# Fitting a minibinder to a Panacea domain protein

How do you cover a greasy surface without stranding the charges around it? The site on this Panacea domain-containing protein from Lactobacillaceae mixes aliphatic and aromatic side chains with aspartates and arginines. Burying the first group is generally rewarding, while burying the second is costly unless they find partners. Every structure and outcome here is a computed estimate, with nothing measured.

The target sequence: MTYSALKIVNWLRVRNNAELRLDLNAEELTQMKAMKLLYYIQAASLAVTGRRLFASDIVASKYGPVVTEVKKHYQNKRGIVGDITIDQRAVQDYKELQSDQMAADIIGSVYDLYGHRSAYDLLESIQSEALWENIDLGQVISAEDMRSYYSEIFVLDEKTKQYI

The starting binder, 89 residues long: MDPFEEVREIFRKAVEELRRKGSLKEVIEAVKEAEKRTKGERVEDPKLLLLIFRERQLISDMRKAGMDPEEVDELERSFKRLFRQLSKR

Co-folded model of the target and the binder:
């Protein structure tokens, strides 16, 4: 199942809002951080399933990956969470994604690992990848190149198809 | 032993208990022992992402299979603690 990138951002907004309520040190998800998380979400989907989780292309920019659909929607807003209690679409999108176990596991695992890192740390991590070093700014990052690069990292045990 | 391989071995034990719908107490203890043995060690982010992804699938399957929810919750918490320790950041 391939989703709009905005639907996945709504998952991130709902999850981050829950954290903001529980932890005084939690910081509101920014548009920039959401772009980095979307990069890793797509990379994980391509590596694990061979397919995009979201249809929108990722463009290389000076400040890291940009998903143009998300940029157009939020424009120059830095904080993108807002008041989830009155955003019924975001809650519906979260529930829809949670009903797709594969999607939920991909998004959730990326969030579990990277979700508490700063946008700066994520940018540095992405820009240190050999994949990134060979992409000209302004170009679309090839989904096949992402799949090839990240699937090599995850192919460690040829004997198992599930948990190992 | 490599921390990545330690977790994969624990996954094998957990899958056996899922298959026979057994107790997770020994698996939980194995995770806690791995946390002790791997203190100060790290797993590279791409490998750790794979482990987290597999753990989430495993926990979901255990819940669907109707295993003891207190044990499943404790196993999940134990894995999350171990993965946080193994993270470079």
């Amino acid at each position: 199942m391939t989703y709009s990138a905005l639907k996945i951002v709504n998952w991130l907004r709902v999850r981050n809002n829950a954290e903001l309520r529980l932890d005084l040190n939690a910081e509101e998800l920014t548009q920039m951080k959401a772009m980095k998380l979307l990069y890793y979400i797509q990379a994980a989907s391509l590596a694990v399933t061979g397919r995009r989780l979201f249809a929108s292309d990722i463009v290389a920019s000076k400040y890291g990956p940009v998903v143009t659909e998300v940029k157009k929607h939020y424009q120059n807003k830095r904080g993108i969470v807002g008041d989830i209690t009155i955003d019924q679409r975001a809650v519906q999108d979260y529930k829809e994604l949670q009903s797709d176990q594969m999607a939920a596991d991909i998004i959730g695992s990326v969030y579990d690992l990277y979700g508490h890192r700063s946008a700066y740390d994520l940018l540095e991590s992405i820009q240190s990848e050999a994949l990134w070093e060979n992409i000209d700014l302004g170009q679309v990052i090839s989904a096949e190149d992402m799949r090839s690069y990240y699937s090599e990292i995850f192919v460690l045990d040829e004997k198992t198809k599930q948990y190992i | 032993m490599d921390p990545f391989e330690e977790v994969r071995e624990i996954f094998r034990k957990a899958v056996e208990e899922l298959r026979r719908k057994g107790s997770l107490k020994e698996v939980i203890e194995a995770v806690k022992e791995a946390e002790k043995r791997t203190k100060g060690e790290r797993v590279e982010d791409p490998k750790l992402l794979l482990l987290i992804f597999r753990e989430r699938q495993l926990i979901s399957d255990m819940r669907k299979a109707g295993m003891d929810p207190e044990e499943v919750d404790e196993l999940e918490r134990s894995f999350k603690r171990l993965f946080r320790q193994l993270s470079k950041r």

The binder lays its third helix across the target's helices, while its first helix meets the target's tail at Tyr163 and Ile164. Each design makes substitutions in the best binder so far, called the parent.

## Design 1: leucine in place of Pro46

With leucine in place of Pro46, predicted binding suffers badly. The proline, near the start of the third helix, rests against target Ile153 and Phe154, whereas the variant has no reliable docked position. Leucine ought to suit such oily neighbors, so the contacts leave this unexplained.

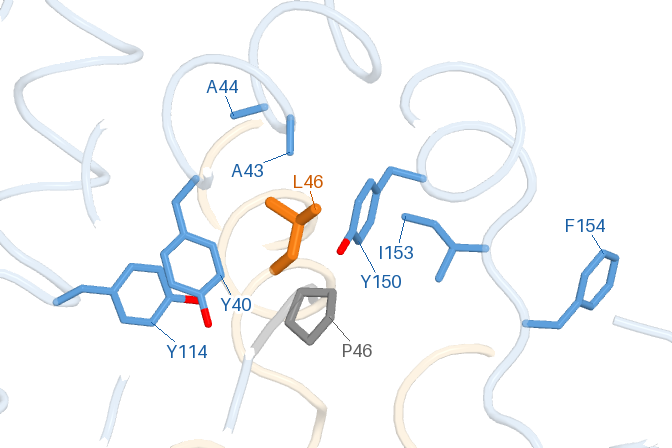
Leucine in place of Pro46 near target Tyr150, Ile153 and Phe154, with the old side chain gray, the new one orange and target residues blue. These views use one predicted model apiece and draw its polar contacts as dashes; the description keeps to bonds found in a majority of the models.

## Design 2: arginine in place of Lys64

Modelled binding under arginine in place of Lys64 is severely impaired. The lysine hydrogen-bonds to target Gln101 from the third helix, but arginine finds no lasting partner. The binder also shifts, and its Asp61 loses a hydrogen bond to target Tyr163. The charge is the same, so arginine's larger, flatter tip may be responsible.

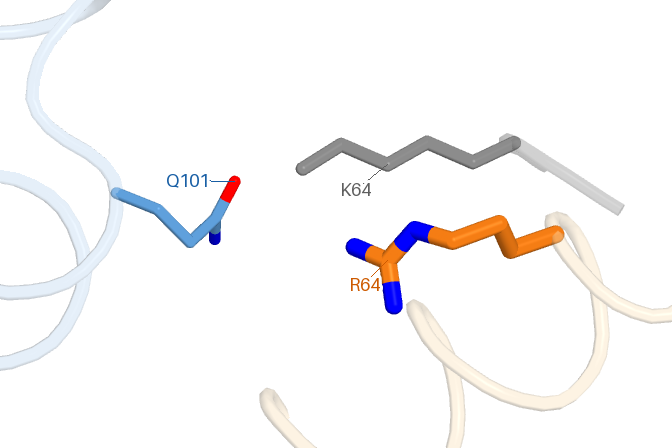
Arginine in place of Lys64, with target Gln101.

## Design 3: methionine in place of Phe4

Computationally, the binder carrying methionine in place of Phe4 binds far less favorably than the parent. This first-helix phenylalanine has no consistent contact with the target, yet the variant cannot be docked with confidence. The ring might support the binder's own fold, though that is a guess.

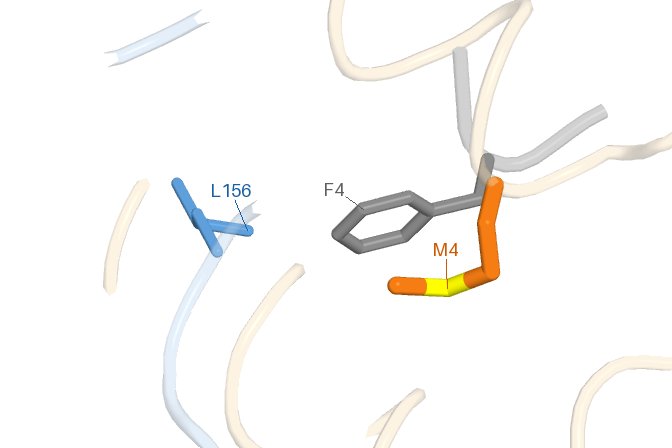
Methionine in place of Phe4, with target Leu156.

## Design 4: tryptophan in place of Leu48, phenylalanine in place of Leu50

Introduce tryptophan at 48 and phenylalanine at 50, and what you get is a steep decline in predicted binding. In the parent's third helix, Leu48 lies against target Leu113 and Leu50 grazes target Phe154. With both enlarged, no convincing complex emerges. Crowding is plausible, but neither ring can be singled out.

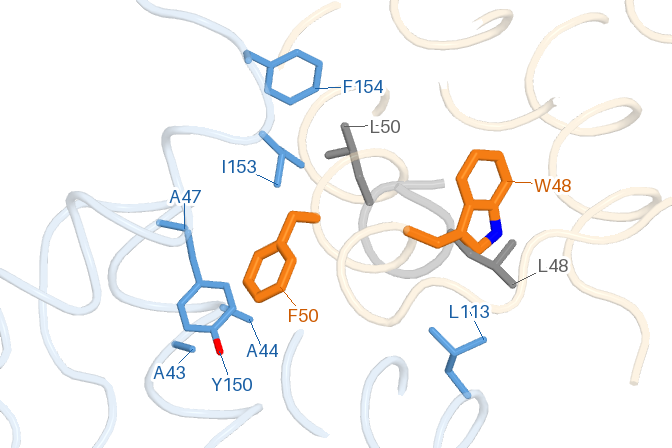
Tryptophan in place of Leu48 and phenylalanine in place of Leu50, near target Leu113, Ile153 and Phe154.

## Design 5: glycine in place of Arg12

With glycine in place of Arg12, the binder is predicted to underperform the parent by a wide margin. The arginine reaches from the first helix to target Ile164. Glycine keeps no such contact, and the binder docks differently. Losing that side chain could matter, as could glycine's tendency to loosen a helix.

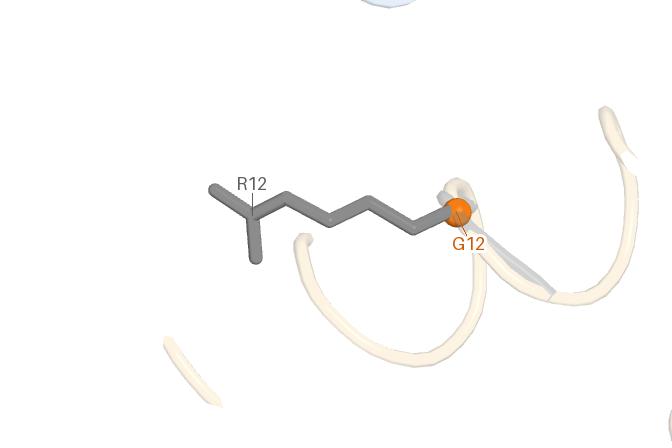
Glycine in place of Arg12, with the old binder laid onto the new pose and no target residue close enough to draw.

## Design 6: phenylalanine in place of Arg56

For the variant with phenylalanine in place of Arg56, expected affinity falls sharply. From the middle of the third helix, the arginine lies over target Gly108 and Ser109 and forms a salt bridge with target Asp112. The variant has no trustworthy placement. Phenylalanine would remove a likely repulsion from nearby target Arg15, but leaving the aspartate unpaired probably costs more.

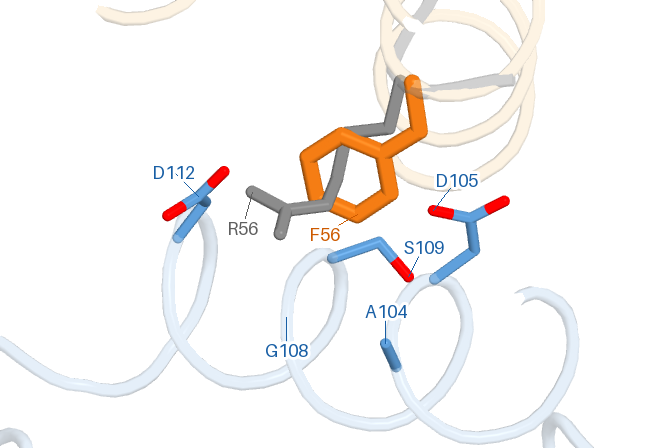
Phenylalanine in place of Arg56, laid onto the parent's pose near target Gly108, Ser109 and Asp112.

## Design 7: phenylalanine in place of Leu58

As for phenylalanine in place of Leu58, computed binding suffers heavily. The leucine nestles against target Tyr163 from the third helix, and without it the docking becomes uncertain. Two aromatic rings can pair well, but this space may be too tight for a broad, rigid side chain.

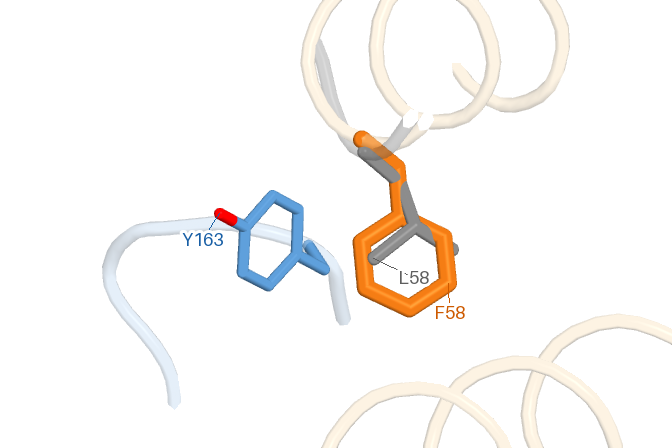
Phenylalanine in place of Leu58, laid onto the parent's pose beside target Tyr163.

## Design 8: tryptophan in place of Leu50

Predicted binding under tryptophan in place of Leu50 is improved. Where leucine only brushes target Phe154, the larger ring reaches target Lys161, whose hydrocarbon stem offers a reasonable surface for an aromatic. That added coverage seems to outweigh the loss of the hydrogen bond between binder Lys64 and target Gln101. This design becomes the parent.

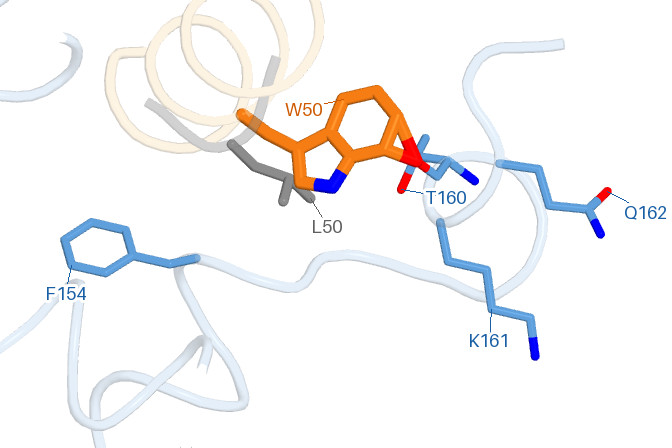
Tryptophan in place of Leu50, near target Phe154 and Lys161.

## Design 9: leucine in place of Phe11, asparagine in place of Arg84

Computationally, the binder carrying leucine at 11 and asparagine at 84 binds comparably to the parent. In the first helix, a phenylalanine that skims target Tyr163 gives way to a leucine against target Ile164. In the fourth, a faint contact with target His116 disappears. Binder Lys64 regains its hydrogen bond, but these small exchanges bring no net gain, and the parent stays.

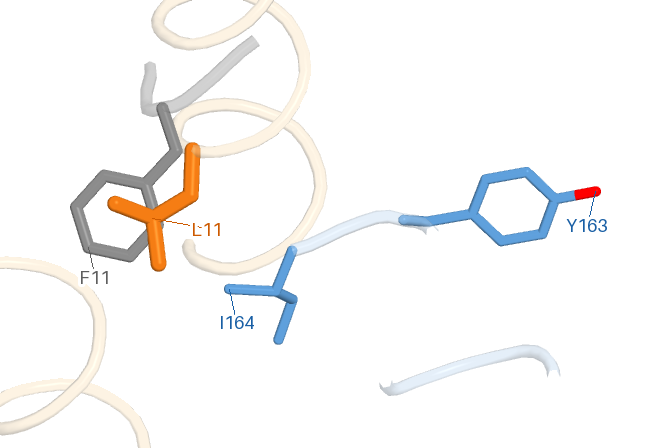
Leucine in place of Phe11, with target Tyr163 and Ile164.

## Design 10: leucine in place of Pro46

Introduce leucine in place of Pro46 into the current parent, and predicted binding improves. Proline here meets target Ile153, while leucine spreads across target Tyr150, Ile153 and Phe154, a good hydrophobic match. Binder Phe11 also settles against target Ile164, and binder Lys64 bonds to target Gln101.

The same substitution fares badly in design 1, and the only difference in sequence is Trp50. Perhaps the tryptophan steadies an arrangement that leucine can exploit. Both are carried forward.

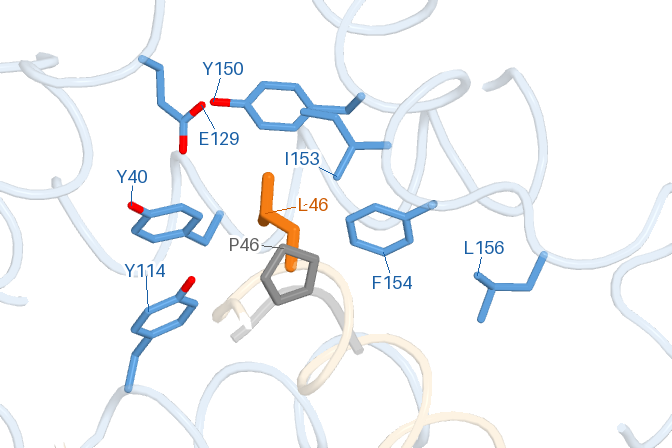
Leucine in place of Pro46, near target Tyr150, Ile153 and Phe154.

## Design 11: serine in place of Glu55, glycine in place of Ser60

With serine at 55 and glycine at 60, the binder is predicted to outbind the parent. Position 55 has no persistent target contact either way, and glycine gives up Ser60's hydrogen bond to target Gln101. The gains appear elsewhere along the third helix: Ile52 now meets target Asp112, and Arg56 and Gln57 meet target Asp105. Smaller side chains may let the helix settle closer, though neither substitution can take the credit alone. The pair joins the parent.

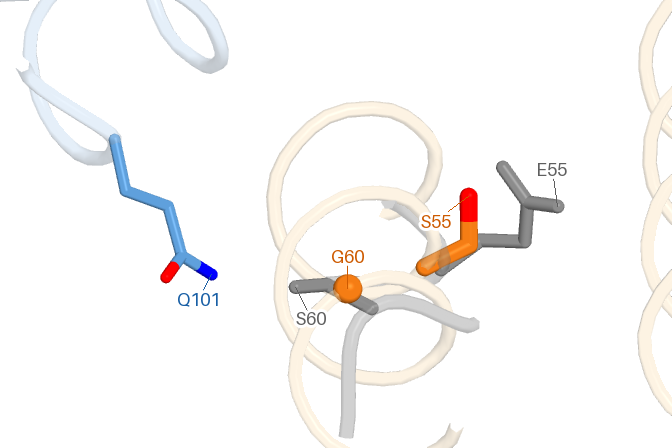
Serine in place of Glu55 and glycine in place of Ser60, with target Gln101.

## Design 12: phenylalanine in place of Trp50, glutamine in place of Arg54

For the variant with phenylalanine at 50 and glutamine at 54, expected affinity stays level. The parent's tryptophan now lies against target Phe154 and Ile164, and phenylalanine keeps the former while trading the latter for target Leu156. Glutamine gives up arginine's contact with target Tyr163 and only grazes target Thr160, while binder Gln57 gains a hydrogen bond to target Asp105. A smaller aromatic seems workable in this combination, but the parent is retained.

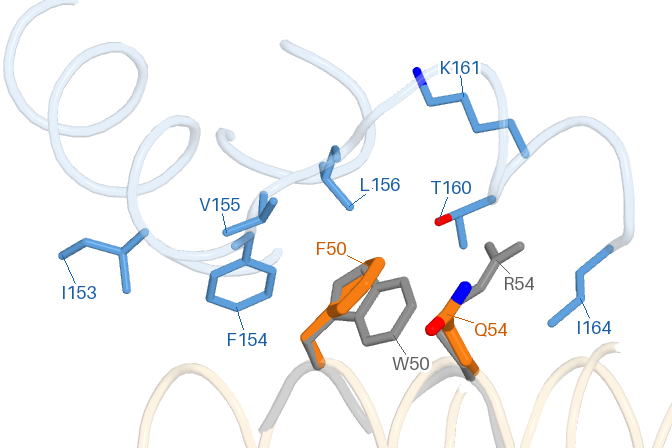
Phenylalanine in place of Trp50 and glutamine in place of Arg54, near target Phe154, Leu156, Thr160 and Ile164.

## Design 13: leucine in place of Trp50, methionine in place of Phe53

When it comes to leucine at 50 and methionine at 53, modelled binding suffers greatly. Besides Trp50's contacts, the parent has Phe53 seated among target Val48, Met102, Asp105 and Ile106. Without the two rings, no dependable complex forms. Methionine may fill that mostly hydrophobic patch poorly, but the pair also recreates design 1's Leu46 with Leu50, so the blame cannot be assigned.

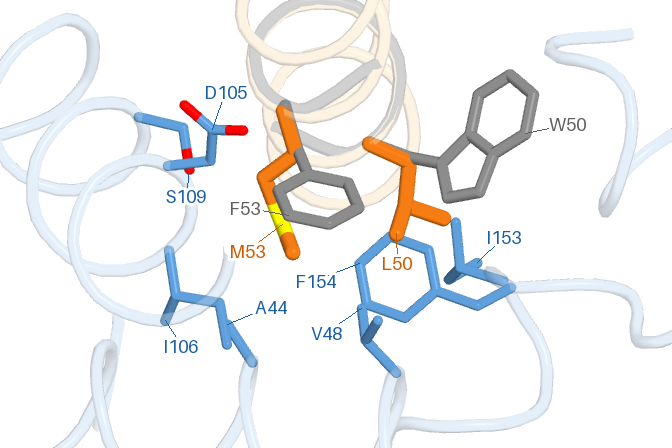
Leucine in place of Trp50 and methionine in place of Phe53, laid onto the parent's pose near target Val48, Ile106 and Phe154.

## Design 14: arginine in place of Gln57

Predicted binding under arginine in place of Gln57 is preserved. Glutamine rests against target Asp105, and arginine turns that contact into a salt bridge while also reaching target Met102. However, binder Lys64 lets go of target Gln101. The changes may cancel, or the new ion pair may barely repay the cost of shedding water. The parent keeps its glutamine.

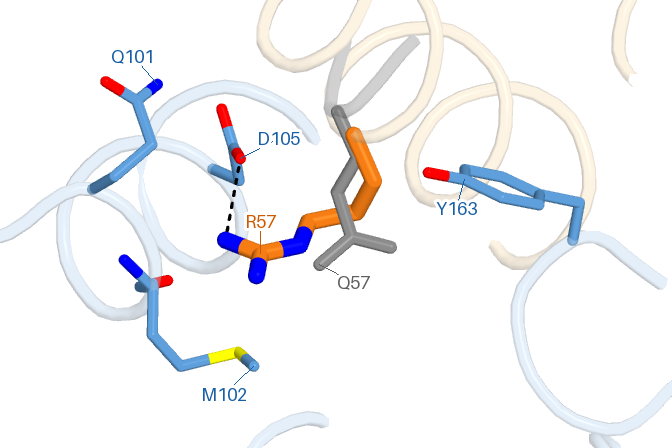
Arginine in place of Gln57, near target Gln101, Met102 and Asp105.

## Design 15: threonine in place of Asp45

Computationally, the binder carrying threonine in place of Asp45 binds much worse than the parent. At the start of the third helix, the aspartate sits against target Tyr114 and forms a salt bridge with target Arg117. Neutral threonine cannot supply that charge, which probably explains why the variant finds no credible docking.

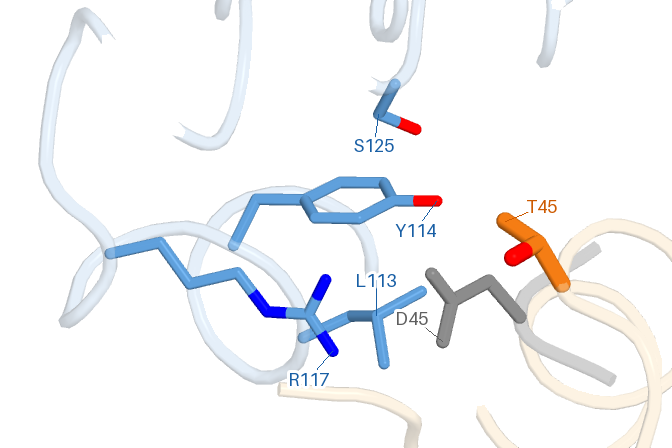
Threonine in place of Asp45, near target Tyr114 and Arg117.

## Design 16: methionine in place of Leu58

Introduce methionine in place of Leu58, and you get no real shift in predicted binding. Both side chains lie against target Tyr163. Binder Arg54 gains a hydrogen bond to the backbone of target Gln162, while binder Ile52 loses touch with target Asp112. Set beside design 7, this suggests that a flexible chain fits where a ring struggles. Leucine stays.

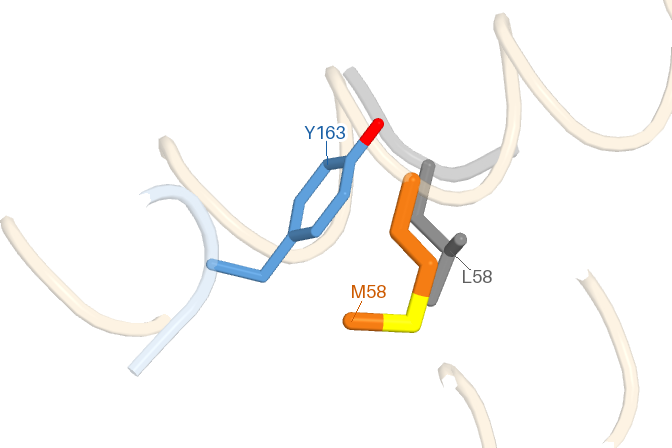
Methionine in place of Leu58, beside target Tyr163.

## Design 17: glycine in place of Phe11

With glycine in place of Phe11, the binder appears in the prediction to match the parent. The ring only skims target Tyr163 and Ile164, and glycine keeps a faint contact with the latter. Together with design 9, this implies that position 11 adds little to the interface. The parent is unchanged.

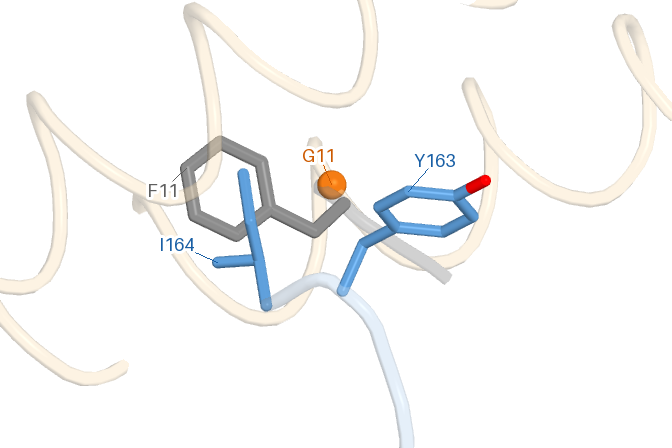
Glycine in place of Phe11, with target Tyr163 and Ile164.

## Design 18: isoleucine in place of Leu48, asparagine in place of Phe53

For the variant with isoleucine at 48 and asparagine at 53, computed affinity drops steeply. The parent's Leu48 meets target Leu113 and its Phe53 covers the patch around target Val48 and Ile106, but the variant cannot be placed reliably. Small, polar asparagine looks ill suited to that patch, although isoleucine's different branching could also contribute.

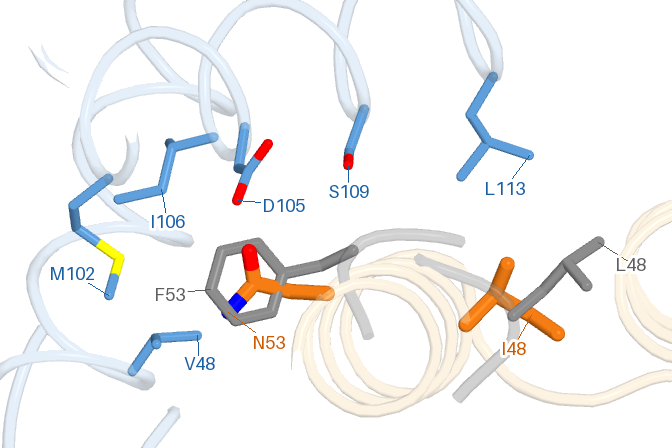
Isoleucine in place of Leu48 and asparagine in place of Phe53, near target Val48, Met102, Ile106 and Leu113.

## What the predictions favor

The best binder is design 11, which carries Leu46, Trp50, Ser55 and Gly60. Its interface is modelled with confidence, and it is predicted to bind far better than the starting binder.

Its sequence: MDPFEEVREIFRKAVEELRRKGSLKEVIEAVKEAEKRTKGERVEDLKLLWLIFRSRQLIGDMRKAGMDPEEVDELERSFKRLFRQLSKR

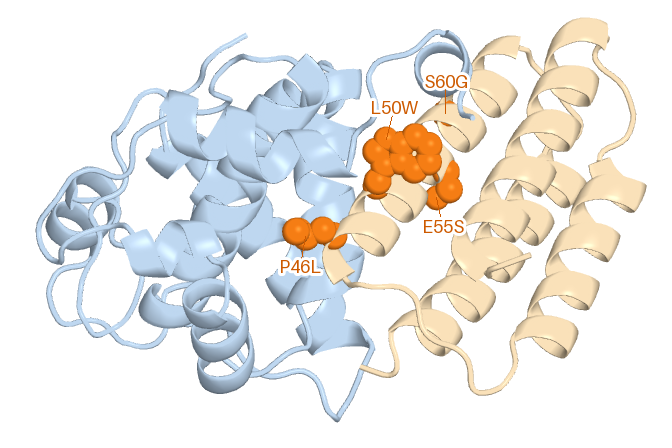
The final complex, with the target pale blue, the binder pale orange and side chains that differ from the start as orange spheres.

The predictions favor a hydrophobic stripe along the binder's third helix. Leu48, Leu49 and Ile52 gather around target Leu113, and Phe53 covers target Val48, Met102 and Ile106. Position 50 does best with an aromatic near target Phe154, and leucine at 46 adds contact with target Tyr150 and Ile153, a gain seen with Trp50 present. Against target Tyr163, position 58 accepts leucine or methionine.

Around that stripe, the models favor matched charges: binder Asp45 for target Arg117, and binder Arg56 for target Asp112. Binder Asp61 and Lys64 add hydrogen bonds to target Tyr163 and Gln101, although the lysine's comes and goes. Small residues at 55 and 60 help as a pair, while positions 11 and 57 tolerate the changes tried.

The predictions argue against neutralizing either Asp45 or Arg56, or placing phenylalanine at 58, arginine at 64, glycine at 12 or methionine at 4. Replacing Leu48 or Phe53 also looks risky, though each is changed only alongside another substitution.